The surface this binder covers is a largely hydrophobic stretch of helices, with charged residues at its edge, on a putative transcriptional regulator from Streptococcus hyointestinalis. The binder is a 74-residue minibinder. All structures here are modeled, and every effect on binding is a prediction drawn from them rather than a measurement.

Target sequence: MPRKPTQLREKLIQTGLDYVEQYGVETISLRLIAEKCQVSHGSPYKYFKNKQDYLDTVLAEIRAIFVEALLQDITETASDRQRLLKMGTNFVAFATAILTILTLSF

Starting binder: MSLREAIRLFFRVLREYIPSDLRYRFFRDDGEVPIEVELDGEPVAFVVRLTPDEEPVEPVVSEYSPNVVYVVPD

A model of the two together, with the target as the first chain:
């Protein structure tokens, strides 16, 4: 069976990111996310074994976004001290806006 | 989740991306003692946990002194 669209998997993940940002993880379900994506309640199970597998994926994406934010504007030639200071600056800017989400990711 | 836990996660990420020996200490249980950060045994920064009504500030970058990283309390 073709994997077109791979877009559905990414849409399910993005919708989960948006949901976790607004509501946290306690009420999330694959059924609810499927409804928000306007697909059948069975569709997410093509990509995720269960709710926990889905949450693990969503939280890994949040962690990846956090890491990317910390590494913003760091050059490959930066010293370890320069990296520490820049990542600290990036952390303050990023974490103060989304502290609740970071808590849930880790 | 507390700001302390967010700081702990930050340092976990730092260790993955800074190969030098990165060390830090939390003193939250001892009150207002700052978190001192060492890189290869050299003190390079503070991270302080401030009272809830304090505003975050951007770290001061200086070639002559340790930089200070302030974080927003919850």
């Amino acid at each position: 069976m073709p994997r077109k669209p791979t877009q559905l998997r990414e849409k399910l993940i993005q919708t989960g990111l948006d949901y976790v940002e607004q509501y946290g993880v306690e009420t999330i379900s694959l059924r609810l996310i499927a409804e928000k994506c306007q697909v059948s309640h069975g569709s997410p199970y093509k990509y995720f074994k269960n709710k926990q597998d889905y949450l693990d994926t969503v939280l890994a994406e949040i962690r990846a976004i956090f890491v990317e934010a910390l590494l913003q504007d760091i050059t490959e030639t930066a010293s370890d001290r320069q990296r520490l200071l820049k990542m600290g600056t990036n952390f303050v800017a990023f974490a103060t806006a989304i502290l609740t989400i970071l808590t849930l990711s880790f | 989740m507390s700001l302390r836990e967010a700081i702990r996660l930050f340092f976990r990420v730092l260790r993955e991306y800074i190969p030098s020996d990165l060390r830090y200490r939390f003193f939250r249980d001892d009150g207002e003692v700052p978190i001192e950060v060492e890189l290869d045994g050299e003190p390079v920064a503070f991270v302080v946990r401030l009272t809830p009504d304090e505003e975050p500030v951007e770290p001061v970058v200086s070639e002559y002194s340790p930089n200070v990283v302030y974080v927003v309390p919850d």

At the start, the binder's first helix makes most of the contacts. Its Ala6, Ile7 and Phe10 gather around target Phe91, while its Val13, Leu14 and Tyr17 together cover target Val67, Leu70, Leu71, Leu84 and Met87. The following loop reaches target Asp80. Each round mutates the parent, meaning the best design so far.

## Round 1: A6Y

Binder Ala6, in the first helix, rests against target Phe91. After A6Y, the binder is predicted to bind more tightly. The pose shifts, and the tyrosine lies among target Ile62, Phe66, Phe94 and Ile98 while hydrogen bonding to Glu21. Binder Phe10 also gains target Phe66. The ring probably fills hydrophobic space that a methyl group cannot, with a hydroxyl suited to the polar rim. A6Y is carried forward.

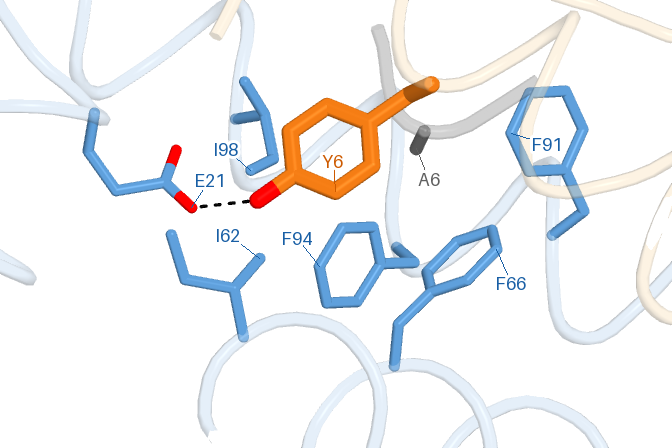
A6Y near target Glu21, Ile62, Phe66 and Phe94, with the old binder overlaid on the new pose, the old side chain gray, the new one orange and target residues blue. Dashes in these pictures mark polar contacts in a single prediction; only those that persist from model to model count as bonds in the text.

## Round 2: L9K/L22F

Binder Leu9, in the helix, touches target Arg63 and Phe66, and binder Leu22, in the first strand, touches target Leu84. For L9K/L22F, the predicted verdict on binding is strongly unfavorable. The variant cannot be placed reliably on the target. Lysine may be repelled by Arg63, or phenylalanine may crowd Leu84, but the effects cannot be separated. The parent stays.

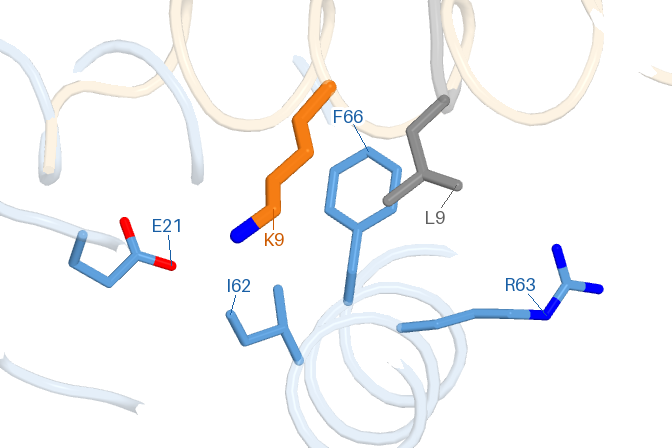
L9K overlaid on the parent's pose, near target Arg63 and Phe66.

## Round 3: V13L

Binder Val13 faces target Phe66, Val67 and Leu70 from the helix. V13L is predicted to be a neutral change for binding. Leucine meets the same residues, which suggests that this patch accepts a slightly larger aliphatic group without rewarding it. Valine is kept.

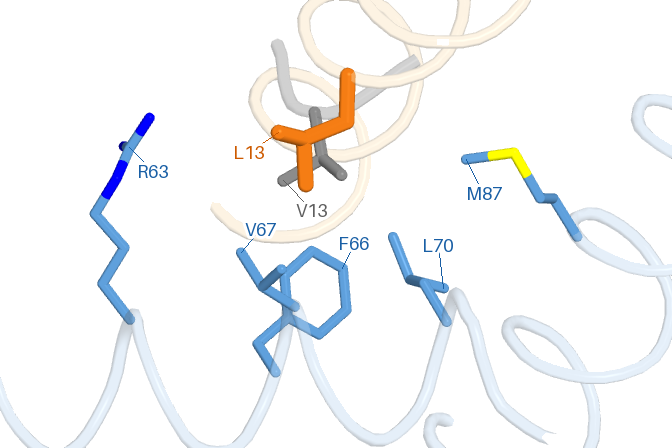
V13L beside target Phe66, Val67 and Leu70.

## Round 4: L3M/P56M

The binder's helical Leu3 grazes target Phe91, Ala95 and Leu99, and its loop residue Pro56 touches target Val92. Built from the parent, L3M/P56M is predicted to bind neither more strongly nor more weakly. Both methionines reach target Leu99, and the one at position 3 also meets Ala95, while binder Tyr6 loses target Ile98. Gains and losses may cancel, and neither mutation is retained.

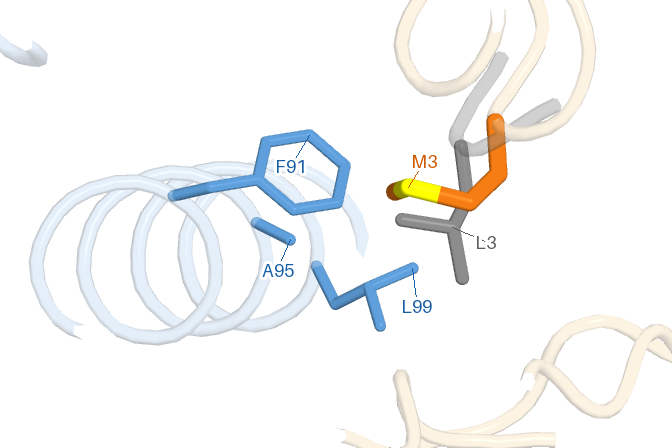
L3M with target Phe91, Ala95 and Leu99.

## Round 5: F10M/Y17F

In the binder helix, Phe10 sits among target Phe66, Leu70, Met87, Gly88 and Phe91. Binder Tyr17 covers target Val67, Leu71 and Met87. F10M/Y17F is expected to weaken binding greatly. No dependable bound arrangement emerges. Removing a central aromatic ring is a plausible cause, although the missing tyrosine hydroxyl could also matter. Both mutations are dropped.

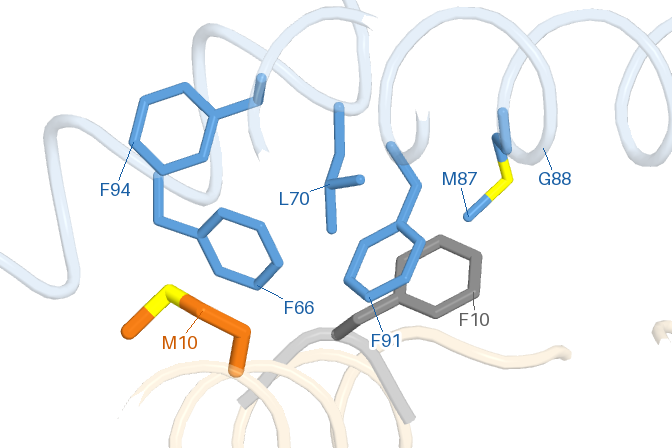
F10M amid target Phe66, Leu70, Met87 and Phe91.

## Round 6: V44F/R49P

Val44 and Arg49, in the binder's third strand, have no consistent contact with the target. After V44F/R49P, the binder is expected to bind much more tightly. In a shifted pose, the phenylalanine lies against target Arg81, Leu84 and Leu85, and the proline brushes target Thr96 and Leu99. Binder Arg4 and Phe26 pick up target Phe106, while binder Tyr17 trades target Val67 for a backbone hydrogen bond to Arg83.

The new ring plausibly extends the hydrophobic interface along the strand, and proline may alter the strand's shape, so neither earns the credit alone. This variant becomes the parent.

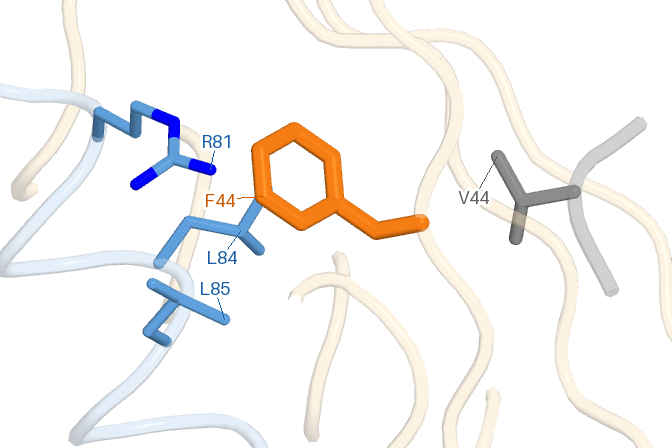
V44F with target Arg81, Leu84 and Leu85, the old binder overlaid on the new pose.

## Round 7: F10W

Binder Phe10 remains surrounded by target Phe66, Leu70, Met87, Gly88 and Phe91. For F10W, the computed binding verdict is strongly unfavorable. The modeled complex is too uncertain to assign contacts. The larger indole probably does not fit, and together with round 5 this hints that the site needs phenylalanine's shape as well as its hydrophobicity. Phenylalanine stays.

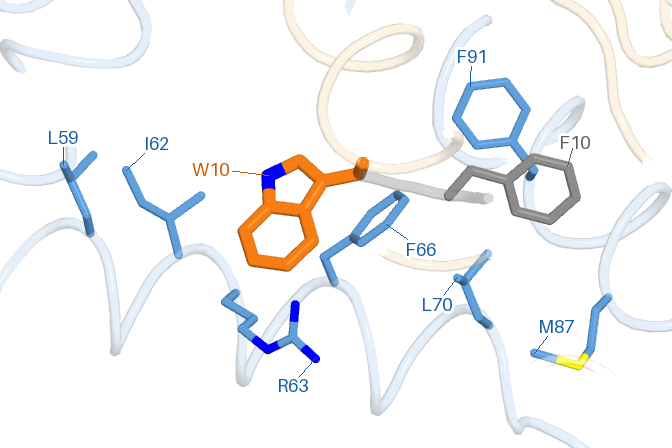
F10W overlaid on the parent's pose, among target Phe66, Leu70, Met87 and Phe91.

## Round 8: L3D/L14A

Binder Leu3 touches target Phe106 and shares a backbone hydrogen bond with target Ser105. Farther along the helix, binder Leu14 meets target Leu84 and Met87. L3D/L14A is predicted to make a far worse binder. The pose moves, the aspartate finds no lasting partner, and the alanine keeps only Met87. Binder Arg4 and Phe26 release target Phe106, and binder Tyr17 leaves Met87. Lost hydrophobic packing at either site could be responsible, despite added contacts between binder Ser20 and target Asp80. Both leucines are kept.

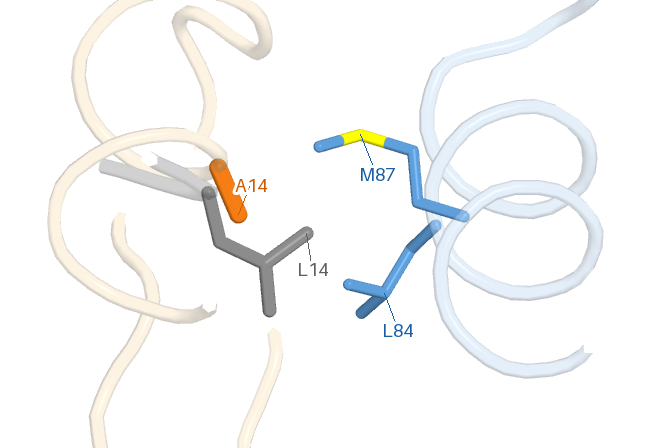
L14A beside target Leu84 and Met87.

## Round 9: V33W

Val33, in the binder's second strand, leans on target Phe106. Compared with the parent, V33W is predicted to be much the weaker binder. Tryptophan makes no stable target contact, and the shifted pose separates binder Arg4, Phe26 and Arg28 from Phe106. Its bulk probably disrupts the cradle around that target ring, which new contacts along the binder helix do not offset. The mutation is discarded.

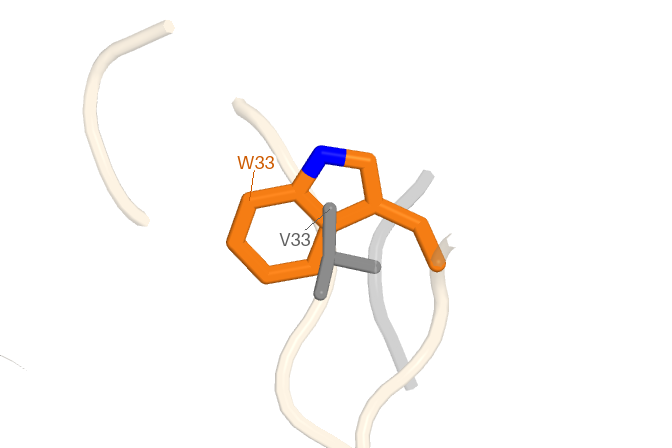
V33W with the old binder overlaid on the new pose and no target residue close enough to draw.

## Round 10: P59L/V71Y

In the binder's loops, Pro59 touches target Thr89, Val92 and Ala93, while Val71 touches target Thr96. P59L/V71Y is expected to leave binding about as it is. Neither replacement holds a target contact, though binder Val13 gains target Phe66. These loop contacts seem to contribute little. The parent is unchanged.

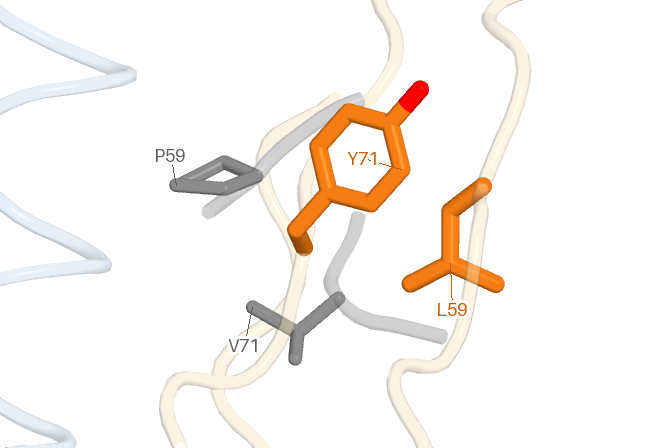
P59L/V71Y with the old binder overlaid on the new pose and no target residue in range.

## Round 11: F46T

Binder Phe46, in the third strand, covers target Leu84, Leu85 and Gly88. After F46T, the binder is predicted to bind much more loosely. Threonine does not engage the target, and the pose shifts. Binder Arg4 and Phe26 lose target Phe106, and binder Tyr17 swaps its bond to target Arg83 for contact with Val67. A short polar side chain presumably cannot fill the space over the glycine as a ring does. Phenylalanine is retained.

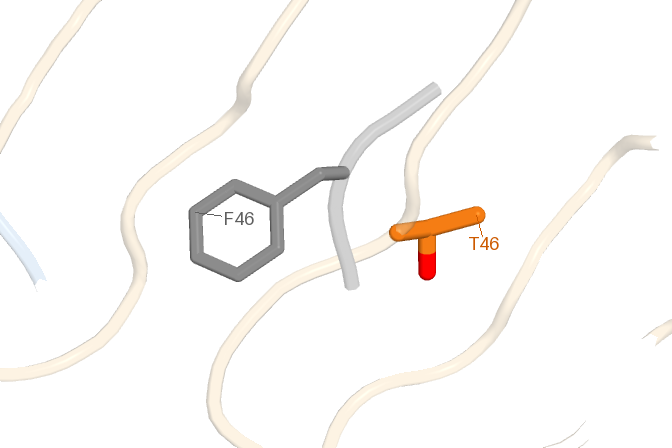
F46T with the old binder overlaid on the new pose and no target residue near enough to show.

## Round 12: M1K/V13E

Binder Met1 lightly contacts target Val20, Glu21, Ile62 and Leu104, and binder Val13 rests on target Val67 and Leu70. For M1K/V13E, the predicted binding verdict is heavily unfavorable. The binder finds no convincing position on the target. Burying a carboxylate on a patch that accepts valine or leucine is probably costly, though a contribution from the lysine cannot be excluded. Neither is kept.

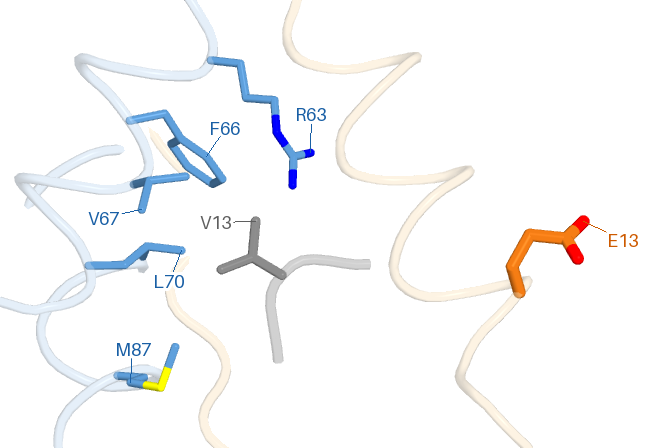
V13E overlaid on the parent's pose, near target Phe66, Val67 and Leu70.

## Round 13: D53E/E54Q

Binder loop residues Asp53 and Glu54 have no regular partners on the target. D53E/E54Q is expected to be neutral for binding. The new glutamate forms a backbone hydrogen bond with target Thr100, which the glutamine just reaches. Binder Met1 and Tyr6 add contacts with target Glu21, as does binder Val13 with target Phe66. Polar contacts at the rim may gain little because they compete with water. The parent stands.

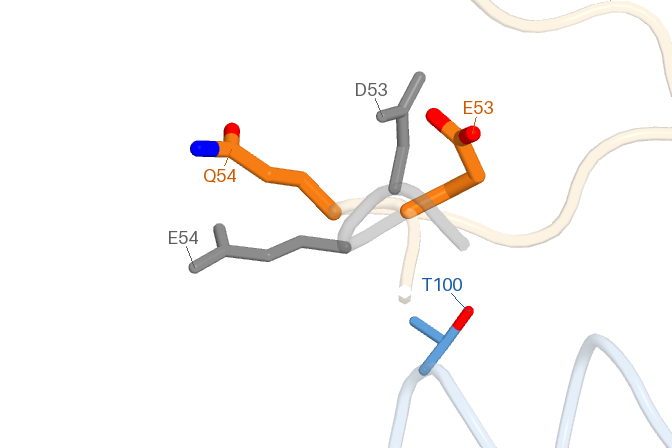
D53E/E54Q beside target Thr100.

## Round 14: V33F

The parent still has Val33 against target Phe106. The V33F variant built from it is predicted to be the weaker binder. The new ring makes no persistent target contact, and binder Arg4 and Phe26 again lose Phe106. The binder helix gains some packing but loses its bond to target Arg83. The penalty is smaller than with tryptophan, consistent with crowding that grows with side-chain size. Valine stays.

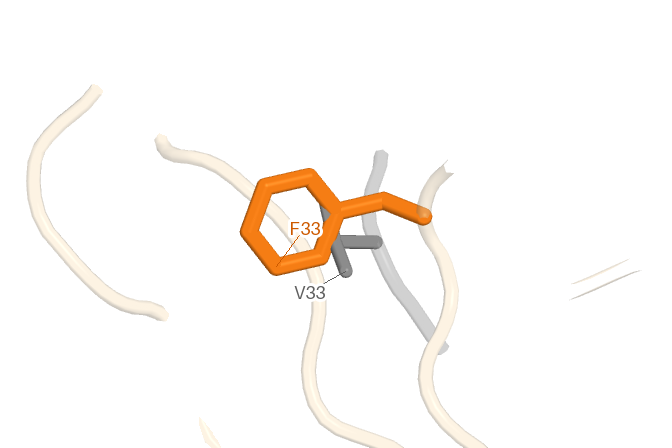
V33F with the old binder overlaid on the new pose and no target residue close enough to appear.

## Round 15: P52D/V69I

Binder Pro52 touches target Thr96 and Leu99, and binder Val69 touches target Thr89, both from loops. P52D/V69I is predicted to leave binding essentially unchanged. Both positions lose their steady contacts, which again suggests that the loops along this edge bear little load. Neither mutation is carried forward.

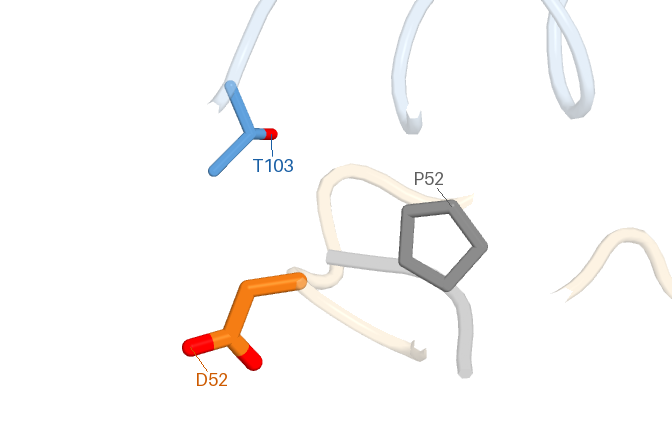
P52D near target Thr103, with the old binder overlaid on the new pose.

## Round 16: V47R/N67D

Binder Val47, in the third strand, skims target Val92, and binder Asn67 hydrogen bonds from a loop to target Arg81. After V47R/N67D, the binder is expected to bind as before. Arginine also only skims Val92, and aspartate forms no lasting pair with Arg81 despite its opposite charge. Binder Leu3 gains target Leu104, while binder Phe46 loses target Leu85. Both mutated sites appear peripheral, and the parent is retained.

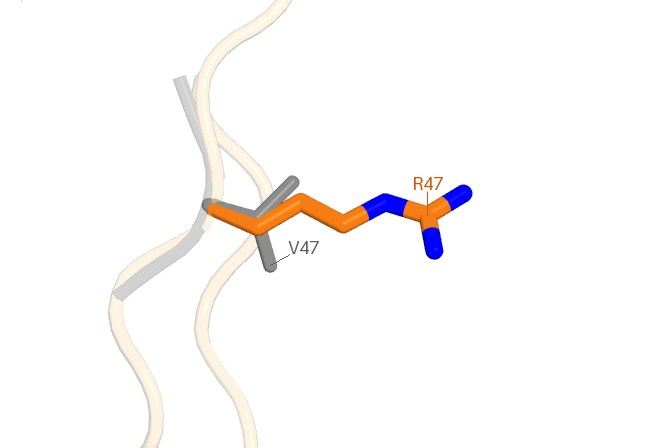
V47R, with no target residue near enough to draw.

## Round 17: F26W

Binder Phe26, in the first strand, lies against target Phe106. For F26W, the computed binding verdict is neutral. Tryptophan gives up that contact, and binder Tyr17 loses its backbone hydrogen bond to target Arg83. The contacts do not explain why these losses are tolerated. The mutation is not kept.

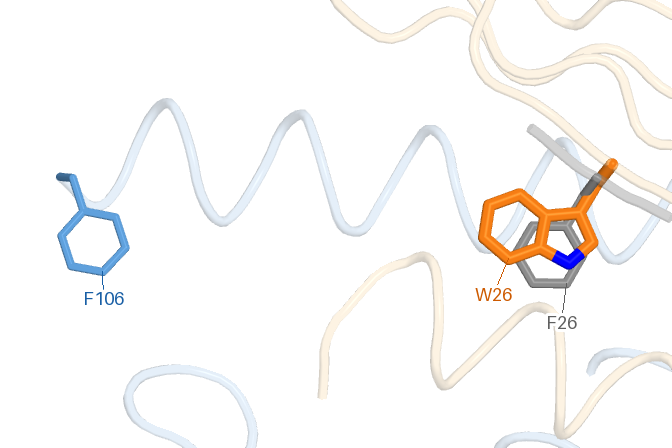
F26W near target Phe106.

## The best design and what the target wants

The best design is the round 6 variant, which carries A6Y/V44F/R49P. It is predicted to bind far better than the starting design, and its interface is modeled with confidence.

Final binder: MSLREYIRLFFRVLREYIPSDLRYRFFRDDGEVPIEVELDGEPFAFVVPLTPDEEPVEPVVSEYSPNVVYVVPD

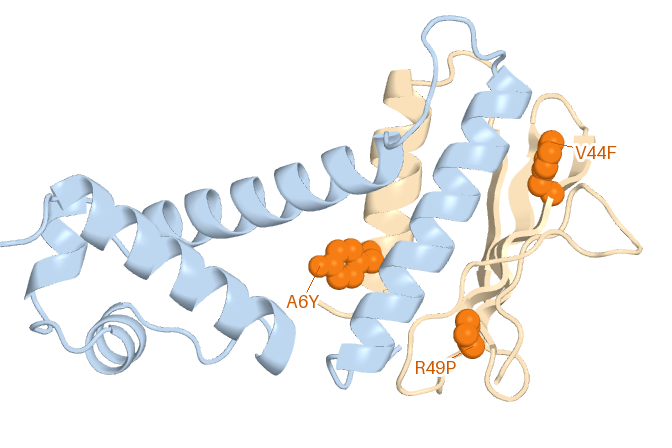
The whole final complex, with the target pale blue, the binder pale orange and the side chains changed by A6Y/V44F/R49P as orange spheres.

The predictions favor a binder helix with a hydrophobic face against target Phe66, Leu70, Met87 and Phe91. On the binder, that means tyrosine at position 6, where it can both pack and hydrogen bond to target Glu21, phenylalanine at 10, and valine or leucine at 13. Binder Leu3, Leu9, Leu14, Tyr17 and the strand residue Leu22 also look worth keeping, although the evidence comes from paired mutations, and methionine appears tolerated at 3.

On the binder's strands, the predictions favor phenylalanine at 46 over target Leu84, Leu85 and Gly88, along with the pair Phe44 and Pro49. Binder position 33 is best left a compact valine, which seems to leave room for target Phe106.

The changes to avoid, by these predictions, are charges on the hydrophobic face, smaller side chains at its anchors, tryptophan at 10 and aromatic rings at 33. The mutations tried in the binder's loops from position 52 onward make little computed difference to binding, even when they add or remove contacts.